# Reshaping a nanobody interface with ribosome-binding factor A

The starting design was a nanobody that lay across a strand edge and the neighboring helices of bacterial ribosome-binding factor A. Nothing here was measured in the laboratory: structures and binding effects alike are computed predictions.

Target sequence: MNGCSRVKRVGSLLRREISLVLRDRVKDPRVREVVVTGVDVSEDLRYARAYVSVMGSPQEQRDAIEGLNRASRFIRAELGRRLRIRRIPEIAFLRDTSFEYGAYIEELLRRVRGGG

Starting nanobody: QVQLQESGGGLVQPGSSLRLSCAASGFKFDEYFFHWVRQAPGKGPEWVSIIDPDYLMRNYATSVKGRFSISRDNPSKTLYLQMNSLRPEDSAVYYCARHKEYEGRFGSGSDKPGYRGQGTQVTVSS

The predicted pose of the binder on its target:
């Protein structure tokens, strides 16, 4: 069985389920309107990095990440009640900085229609 | 082959509404995040909004929050941007773009927005 494929599937599952928990169960005002863009899970399934798109001033962005990380144990507990996987990873939330890289946005606008 | 085609732009007065569409083909639409990005003449590009594949979460640039609404219809493979209370500073070419969920190894996050359409012009002028 391909371990890389299992890690990818767990990452995709966690992205979806974290999004549901954030929408339905987390009430911290500092974590308003975040979008979970991906979850990177360690090969042993002990740790996960959840990347989030966060808008606002730099301080609002820092507050959102701090709030998410303060809620991380609560979120993990909620996932444990929702999921039938052997181990829920410990979750660290990080800001997805992809959209702040001007070069990436310029590359996106330079492309017309893409193959591949 | 991958195609994204934006439409629905036009010349409107301040305070008007427009609905942009982005028709997609050539890939599994429901596996992707989508973005709206805009670029005004002589200015750098500006990220506008993102929506996840499952309709669960959305986010917006501060400049459009409360006025714009992103949505998607996976069966018709179409992305939308509802733009209300338009202002002259919203004038730009609007592009839709796709971004696949992060699938890298732990700690290697290299997935970036890859493809966009040709754009649709929105001009807000009195």
């Amino acid at each position: 069985m391909n371990g890389c494929s299992r890690v990818k599937r767990v990452g995709s599952l966690l992205r979806r389920e974290i999004s549901l928990v954030l929408r339905d169960r987390v009430k911290d005002p500092r974590v308003r309107e975040v979008v979970v863009t991906g979850v990177d899970v360690s090969e042993d399934l002990r740790y996960a990095r959840a990347y989030v798109s966060v808008m606002g001033s730099p301080q609002e962005q820092r507050d959102a990440i701090e709030g998410l990380n303060r809620a991380s144990r609560f979120i993990r507990a909620e996932l444990g009640r929702r999921l039938r996987i052997r181990r829920i990873p410990e979750i660290a939330f990080l800001r997805d900085t992809s959209f702040e890289y001007g070069a990436y946005i310029e590359e996106l606008l330079r492309r017309v229609r893409g193959g591949g | 082959q991958v195609q994204l085609q934006e439409s629905g732009g036009g010349l409107v007065q301040p305070g008007s509404s427009l609905r942009l569409s982005c028709a997609a083909s050539g890939f599994k639409f429901d596996e992707y995040f989508f973005h709206w990005v805009r670029q005004a003449p002589g200015k750098g590009p500006e990220w506008v909004s993102i929506i996840d594949p499952d309709y669960l979460m959305r986010n917006y640039a501060t400049s459009v929050k409360g006025r714009f609404s992103i949505s998607r219809d996976n069966p018709s493979k179409t992305l939308y941007l509802q733009m209300n209370s338009l202002r002259p500073e919203d004038s730009a070419v609007y592009y839709c773009a796709r971004h696949k969920e992060y699938e890298g190894r732990f700690g290697s996050g290299s997935d970036k927005p890859g493809y966009r359409g040709q754009g649709t012009q929105v001009t807000v002028s009195s």

Numbering runs sequentially along each chain, without an antibody scheme, and residues belong to the nanobody unless marked as the target's.

CDR1 placed Phe33 against target Arg15, Val36 and Thr37. Asp54 of CDR2 and Glu101 of CDR3 formed salt bridges with the same arginine, while Phe106 lay over the region around target Asp40. Framework residues, including Val37, Pro45 and Tyr95, gathered around target Leu109 on the C-terminal helix.

## CDR3 and the target's sheet

The first candidate, Arg105→Pro/Pro113→Ile, gave a predicted gain. Arg105 had only grazed target Asp40, whereas proline packed against it. Ile113 reached target Glu107 and Arg111, replacing a marginal contact with target Leu108. A stiffer loop or better helix coverage may have outweighed some lost Phe106 packing. Both substitutions were kept.

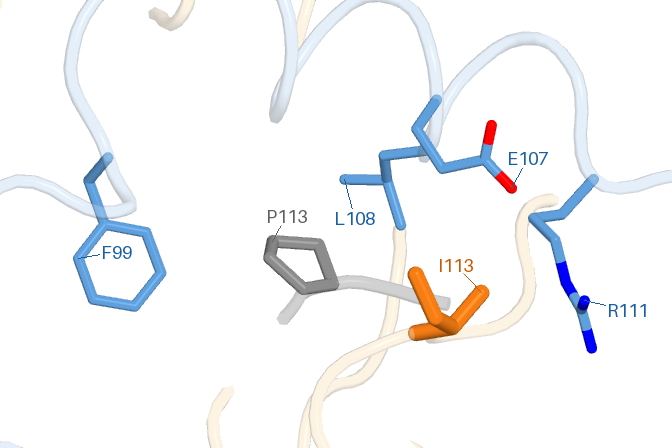
Pro113→Ile, with the old side chain in gray, the new one in orange, and target Glu107, Leu108 and Arg111 in blue. The close-ups each come from a single predicted structure, whose polar contacts are dashed; the text counts only contacts that most of the models share.

Ile50→Val/Tyr102→Ser reduced predicted binding and was dropped. Ile50 had rested on target Val35 and Phe99, but valine scarcely reached the former. Ser102 preserved the backbone hydrogen bond to target Thr37 while losing the ring's contact with target Tyr51. Either shortened side chain could have loosened the fit.

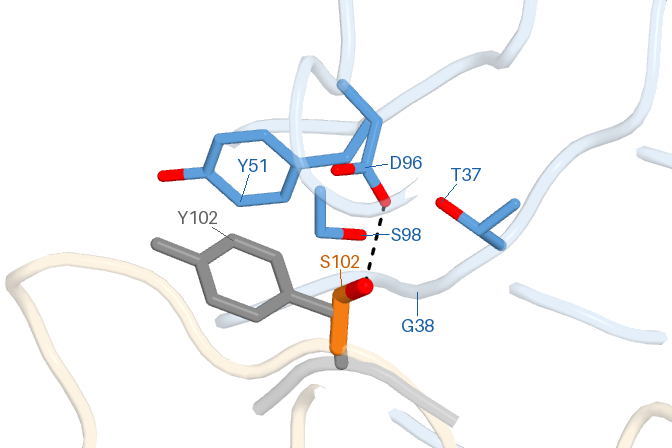
Tyr102→Ser beside target Thr37, Tyr51 and Asp96.

## Around target Arg15 and Val35

Phe33→Asn was computed to be unfavorable and was not kept. The ring had spanned target Arg15, Val35, Val36 and Thr37; asparagine contacted only the threonine. It hydrogen-bonded to that residue's backbone, but Tyr102 lost its own bond there. A new polar contact apparently could not replace nonpolar cover.

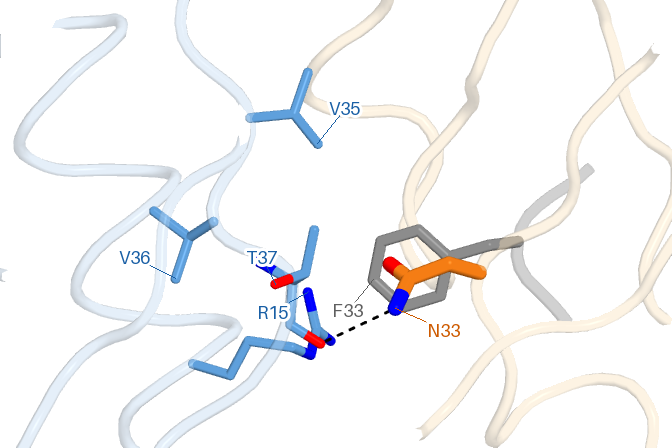
Phe33→Asn among target Arg15, Val35, Val36 and Thr37.

Asp52→Ser/Gly104→Ala produced a large predicted loss and was discarded. Asp52 had been at the fringe of target Arg15, Ser19 and Val35, and Gly104 had lightly brushed target Asp40. The candidate could not be placed reliably on the target, so no new contacts were available to explain the loss.

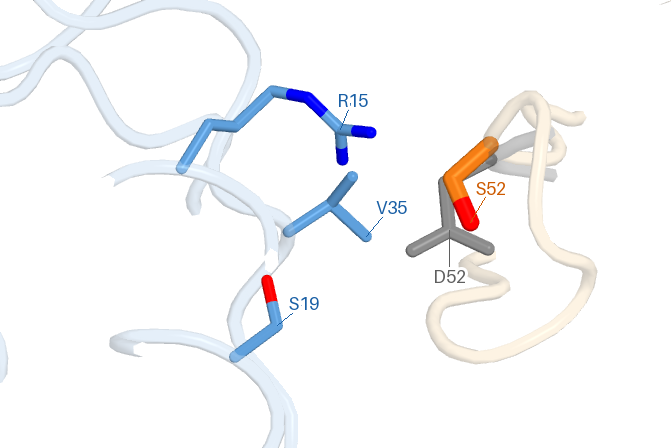
Asp52→Ser near target Arg15, Ser19 and Val35.

## The strand edge and the N-terminal helix

With Glu103→Ser, predicted binding improved. Glutamate had formed a salt bridge with target Lys8. Serine instead fitted against target Gly11 and hydrogen-bonded to the backbone of target Val39, which also gained backbone bonds to Tyr102 and Gly104. The smaller residue probably let CDR3 pair more closely with the strand, a benefit that can outweigh a salt bridge. Ser103 was carried forward.

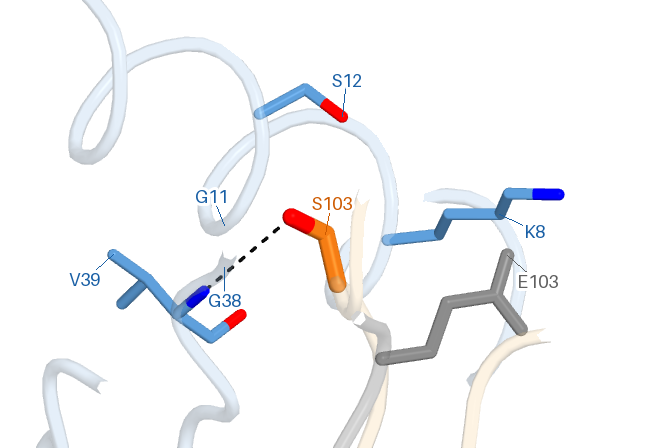
Glu103→Ser with target Lys8, Gly11 and Val39.

Leu56→Ile/Met57→Ala/Tyr102→Arg/Ser110→Arg was predicted to be beneficial and became the best design so far. Ile56 kept contact with target Ser19 and Leu20 and added target Arg23. Of methionine's broad footprint, Ala57 retained only target Val35. Arg102 preserved the backbone pairing but lost the packing on target Asp96, and position 110 had no lasting contact before or after. These contacts did not reveal which substitution helped.

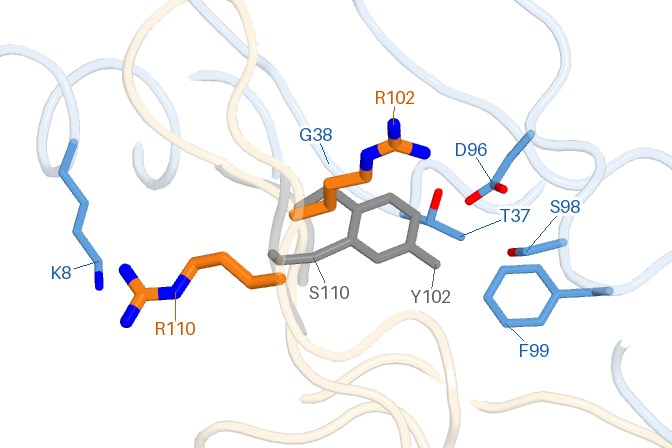
Tyr102→Arg/Ser110→Arg with target Thr37, Asp96, Ser98 and Phe99.

Glu101→Leu was predicted to destabilize the complex, so glutamate stayed. Leucine still leaned on target Arg15 but could supply neither the salt bridge to it nor the hydrogen bond to target Ser12. Arg102 also lost its backbone bond to target Thr37. A new salt bridge from Arg110 to target Asp96 evidently did not compensate.

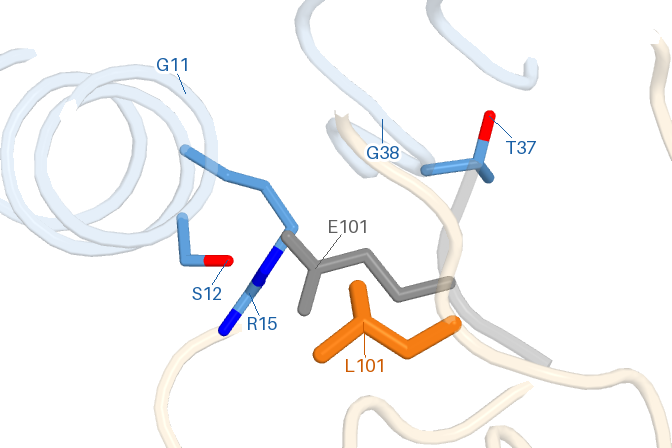
Glu101→Leu facing target Ser12, Arg15 and Thr37.

Ser103→Gly/Gly104→Gln sharply reduced predicted binding and was set aside. The old pair had touched target Gly11 and hydrogen-bonded to the backbone of target Val39 and Val41; neither replacement held a persistent contact. Arg102, Pro105 and Phe106 lost contacts too, suggesting that this stretch of the loop had peeled away.

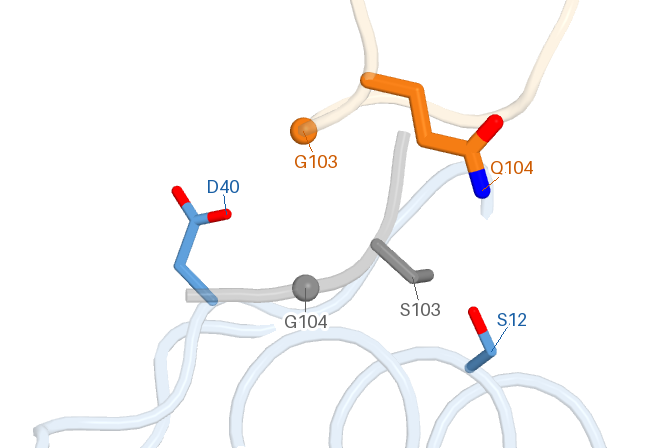
Ser103→Gly/Gly104→Gln near target Ser12 and Asp40, with the old binder overlaid on the new pose.

## CDR1 and its surroundings

Phe33→Leu/Gly107→Ser left predicted binding essentially unchanged and was not adopted. Leucine retained only target Thr37 from the ring's footprint, while Ser107 kept glycine's backbone hydrogen bond to target Asp40. Glu101 lost contacts, but His99 and Lys100 gained hydrogen bonds to target Asp96 and Ser98, respectively. These shifts may have balanced, and leucine's nonpolar character may have suited the site better than asparagine's amide.

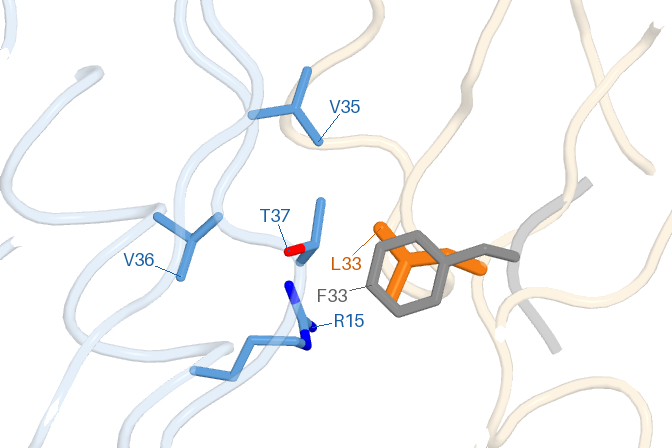
Phe33→Leu beside target Arg15, Val35, Val36 and Thr37.

Phe33→Glu was predicted to be strongly deleterious, and phenylalanine remained. No dependable binding arrangement emerged. Although glutamate might seem a natural partner for target Arg15, the ring had also covered target Val35, Val36 and Thr37, where burying a charge would probably be costly.

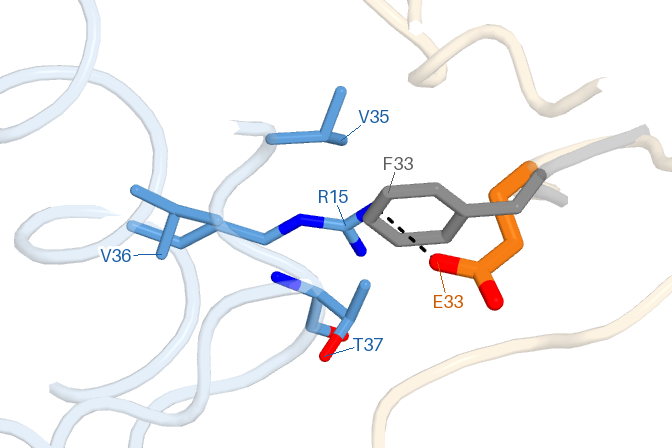
Phe33→Glu with target Arg15, Val35, Val36 and Thr37.

## CDR2 and neighboring contacts

Asp54→Glu/Asn59→Gly was computed to be favorable, and both substitutions were retained. Like aspartate, Glu54 formed a salt bridge with target Arg15 and lay against target Arg16. Gly59 gave up asparagine's hydrogen bond to the backbone of target Glu33 and most of its packing on target Glu33 and Met55. Ser103 gained packing on target Val39, but the contacts offered no clear explanation for the gain.

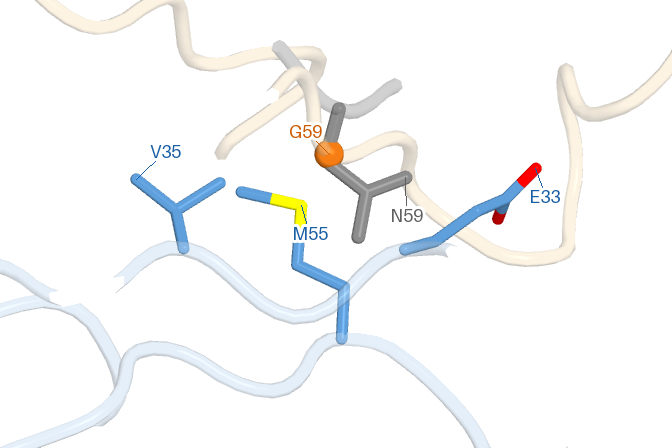
Asn59→Gly near target Glu33, Val35 and Met55.

Asp52→Ser, this time alone, caused a large predicted loss and was rejected. Aspartate had only skirted target Arg15, Ser19 and Val35, and serine still grazed the arginine, so direct contacts explained little. Asp52 had formed a salt bridge with that arginine in an earlier model, and its charge or its influence on loop shape may have mattered. This substitution might also have sufficed for the loss seen alongside Gly104→Ala.

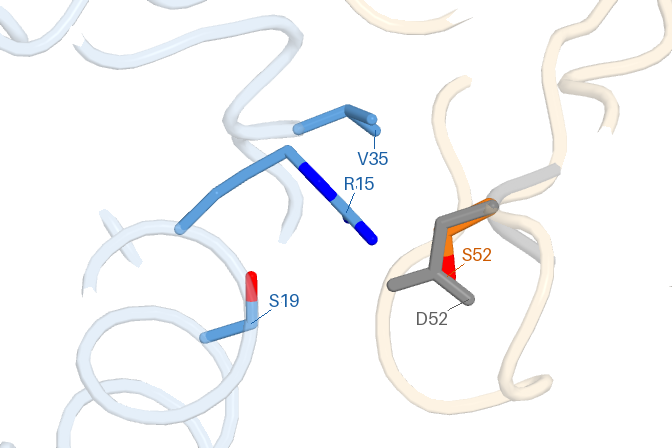
Asp52→Ser beside target Arg15, Ser19 and Val35.

Predicted binding fell with Pro53→Gln/His99→Phe, which was not kept. Position 53 stayed at the margin of target Arg15. The new ring at position 99 maintained histidine's contact with target Phe99 and added target Thr37. The contacts did not account for the decline; losing proline's rigidity or histidine's polarity could have contributed.

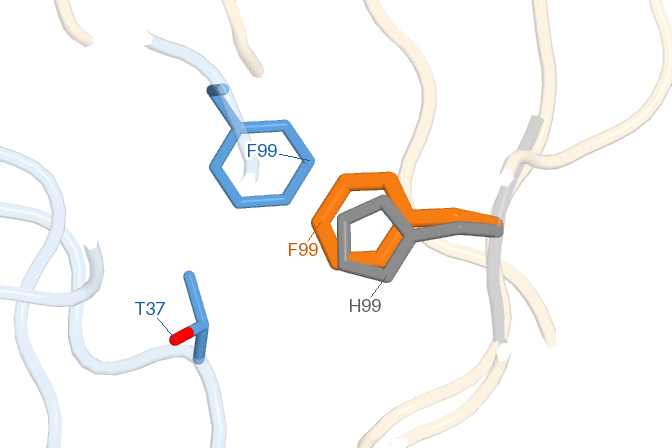
The nanobody's His99→Phe substitution beside target Thr37 and Phe99.

## Across the CDR surface

Ile56→Leu/Gly59→Ala/Glu101→Thr/Phe106→Arg was computed to be highly unfavorable and was abandoned. Leu56 traded target Arg23 for target Arg16, and position 59 remained peripheral. Thr101 lost the polar bonds to target Ser12 and Arg15. Phe106 had covered target Asp40, Val41, Ser42, Tyr47 and Arg49, whereas arginine made only glancing contacts. Ser103 also disengaged, pointing to CDR3 as the likely source of the loss without isolating a substitution.

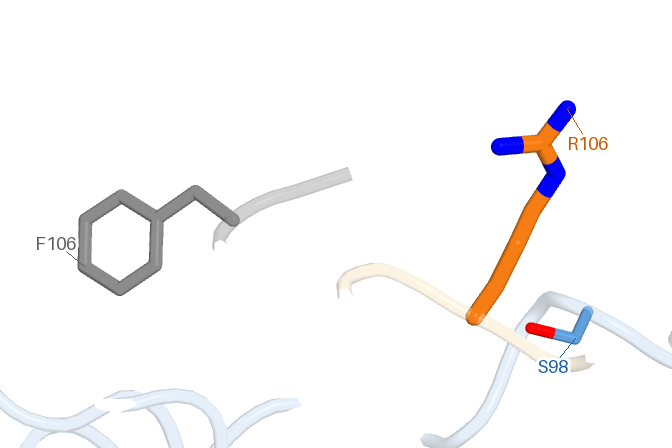
Phe106→Arg near target Ser98, with the old binder overlaid on the new pose.

Gly104→Tyr/Asp111→Phe brought a predicted loss against the best design so far and was dropped. Phe111 kept contact with target Tyr104 and added target Ser98. However, the nanobody's new tyrosine lacked glycine's backbone bonds to target Val39 and Val41, and Ser103 lost its hold. Glycine's small size and backbone freedom probably made that close pairing possible.

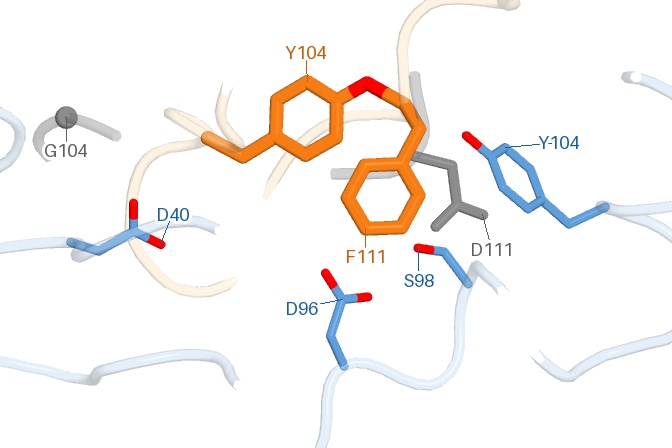
Gly104→Tyr/Asp111→Phe with target Asp40, Ser98 and Tyr104, the old binder superimposed on the new pose.

For Phe33→Trp/Ser103→Asp/Gly104→Lys/Ser108→Leu, predicted binding was greatly reduced, and none of the substitutions was retained. The modelled placement was too uncertain to interpret. Ser108 had hardly touched the target, but the other substitutions altered both the packing near target Val35 and the pairing along target Val39. Added bulk or charge could have disrupted either.

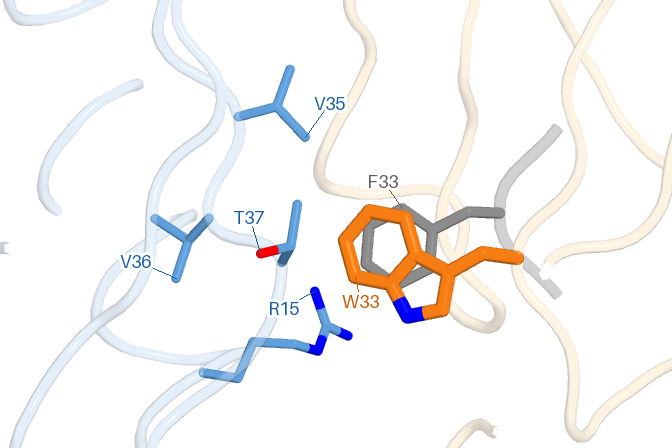
Phe33→Trp with target Arg15, Val35, Val36 and Thr37.

Pro53→Tyr/Ala57→Leu was predicted to destabilize the complex markedly and was discarded. Tyr53 packed against target Arg15, which proline had only brushed, and Leu57 extended beyond target Val35 to target Ser19 and Arg23. Asp52 and Glu54 even gained salt bridges, although Ala97 and Ser103 lost some packing. The contacts did not explain so large a loss; the bulkier residues may have strained CDR2.

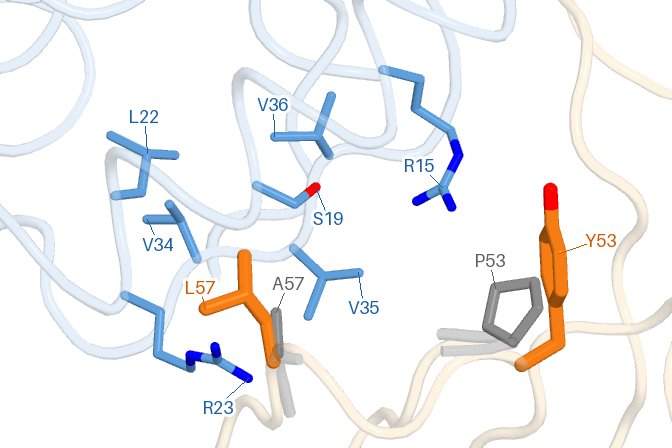
Pro53→Tyr/Ala57→Leu facing target Arg15, Ser19, Arg23 and Val35.

His35→Trp/Pro53→Glu/Ser103→Asn/Pro105→Ser gave a large predicted loss and was not adopted. Trp35 stayed on target Phe99. Glu53 formed a salt bridge with target Arg15, while Glu54 switched its bridge to target Arg16. Asn103 kept the hydrogen bond to target Val39 and added one to target Ser12, but lost serine's close packing. Ser105 forfeited proline's contacts with target Cys4 and Val7. The new polar bonds apparently could not offset a looser fit.

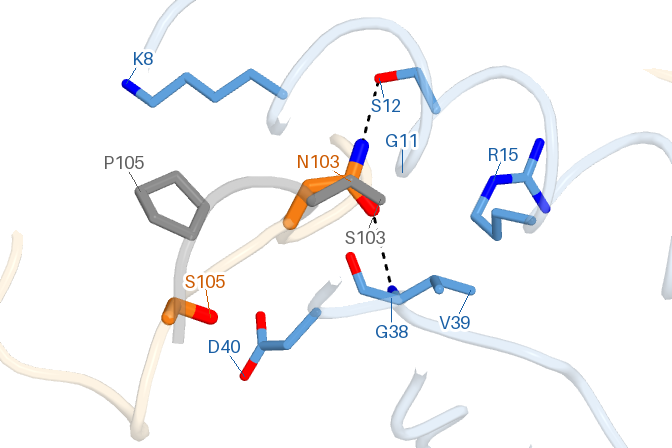
Ser103→Asn/Pro105→Ser near target Gly11, Ser12, Val39 and Asp40.

## The whole interface

The best design overall combined Asp54→Glu/Leu56→Ile/Met57→Ala/Asn59→Gly/Tyr102→Arg/Glu103→Ser/Arg105→Pro/Ser110→Arg/Pro113→Ile. Its predicted binding was greatly improved over the start, and its interface was modelled with confidence.

Final nanobody: QVQLQESGGGLVQPGSSLRLSCAASGFKFDEYFFHWVRQAPGKGPEWVSIIDPEYIARGYATSVKGRFSISRDNPSKTLYLQMNSLRPEDSAVYYCARHKERSGPFGSGRDKIGYRGQGTQVTVSS

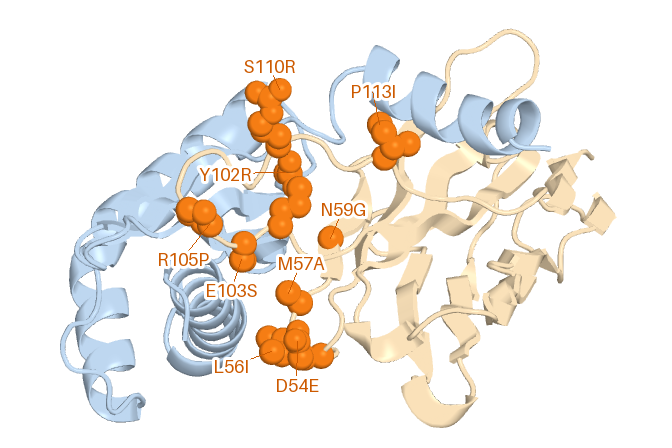
The final complex, with the target in pale blue, the binder in pale orange and the side chains that differ from the start as orange spheres.

Against this target, the predictions favored a CDR3 whose backbone paired with target Thr37, Val39 and Val41. Small residues suited that approach: serine at 103, the only substitution shown to help on its own, and glycine at 104. Beside them, Pro105 met target Cys4 and Val7, Phe106 laid an aromatic ring over the sheet, and Arg102 formed a salt bridge with target Asp96 in the final model.

Around target Arg15, the predictions favored acidic residues at 52, 54 and 101, together with a hydrophobic residue at 33. In CDR2 they favored Pro53, a branched Ile56 and small residues at 57 and 59, although these were tested only in combinations. The framework contacts around target Leu109 persisted, but those framework residues were never varied.

The predictions argued against asparagine or glutamate at 33, removing the acid at 52 or 101, and combinations that enlarged Gly104 or replaced Pro53. Extra contacts alone were a poor guide: the favored designs preserved the strand pairing and the acidic surroundings of target Arg15.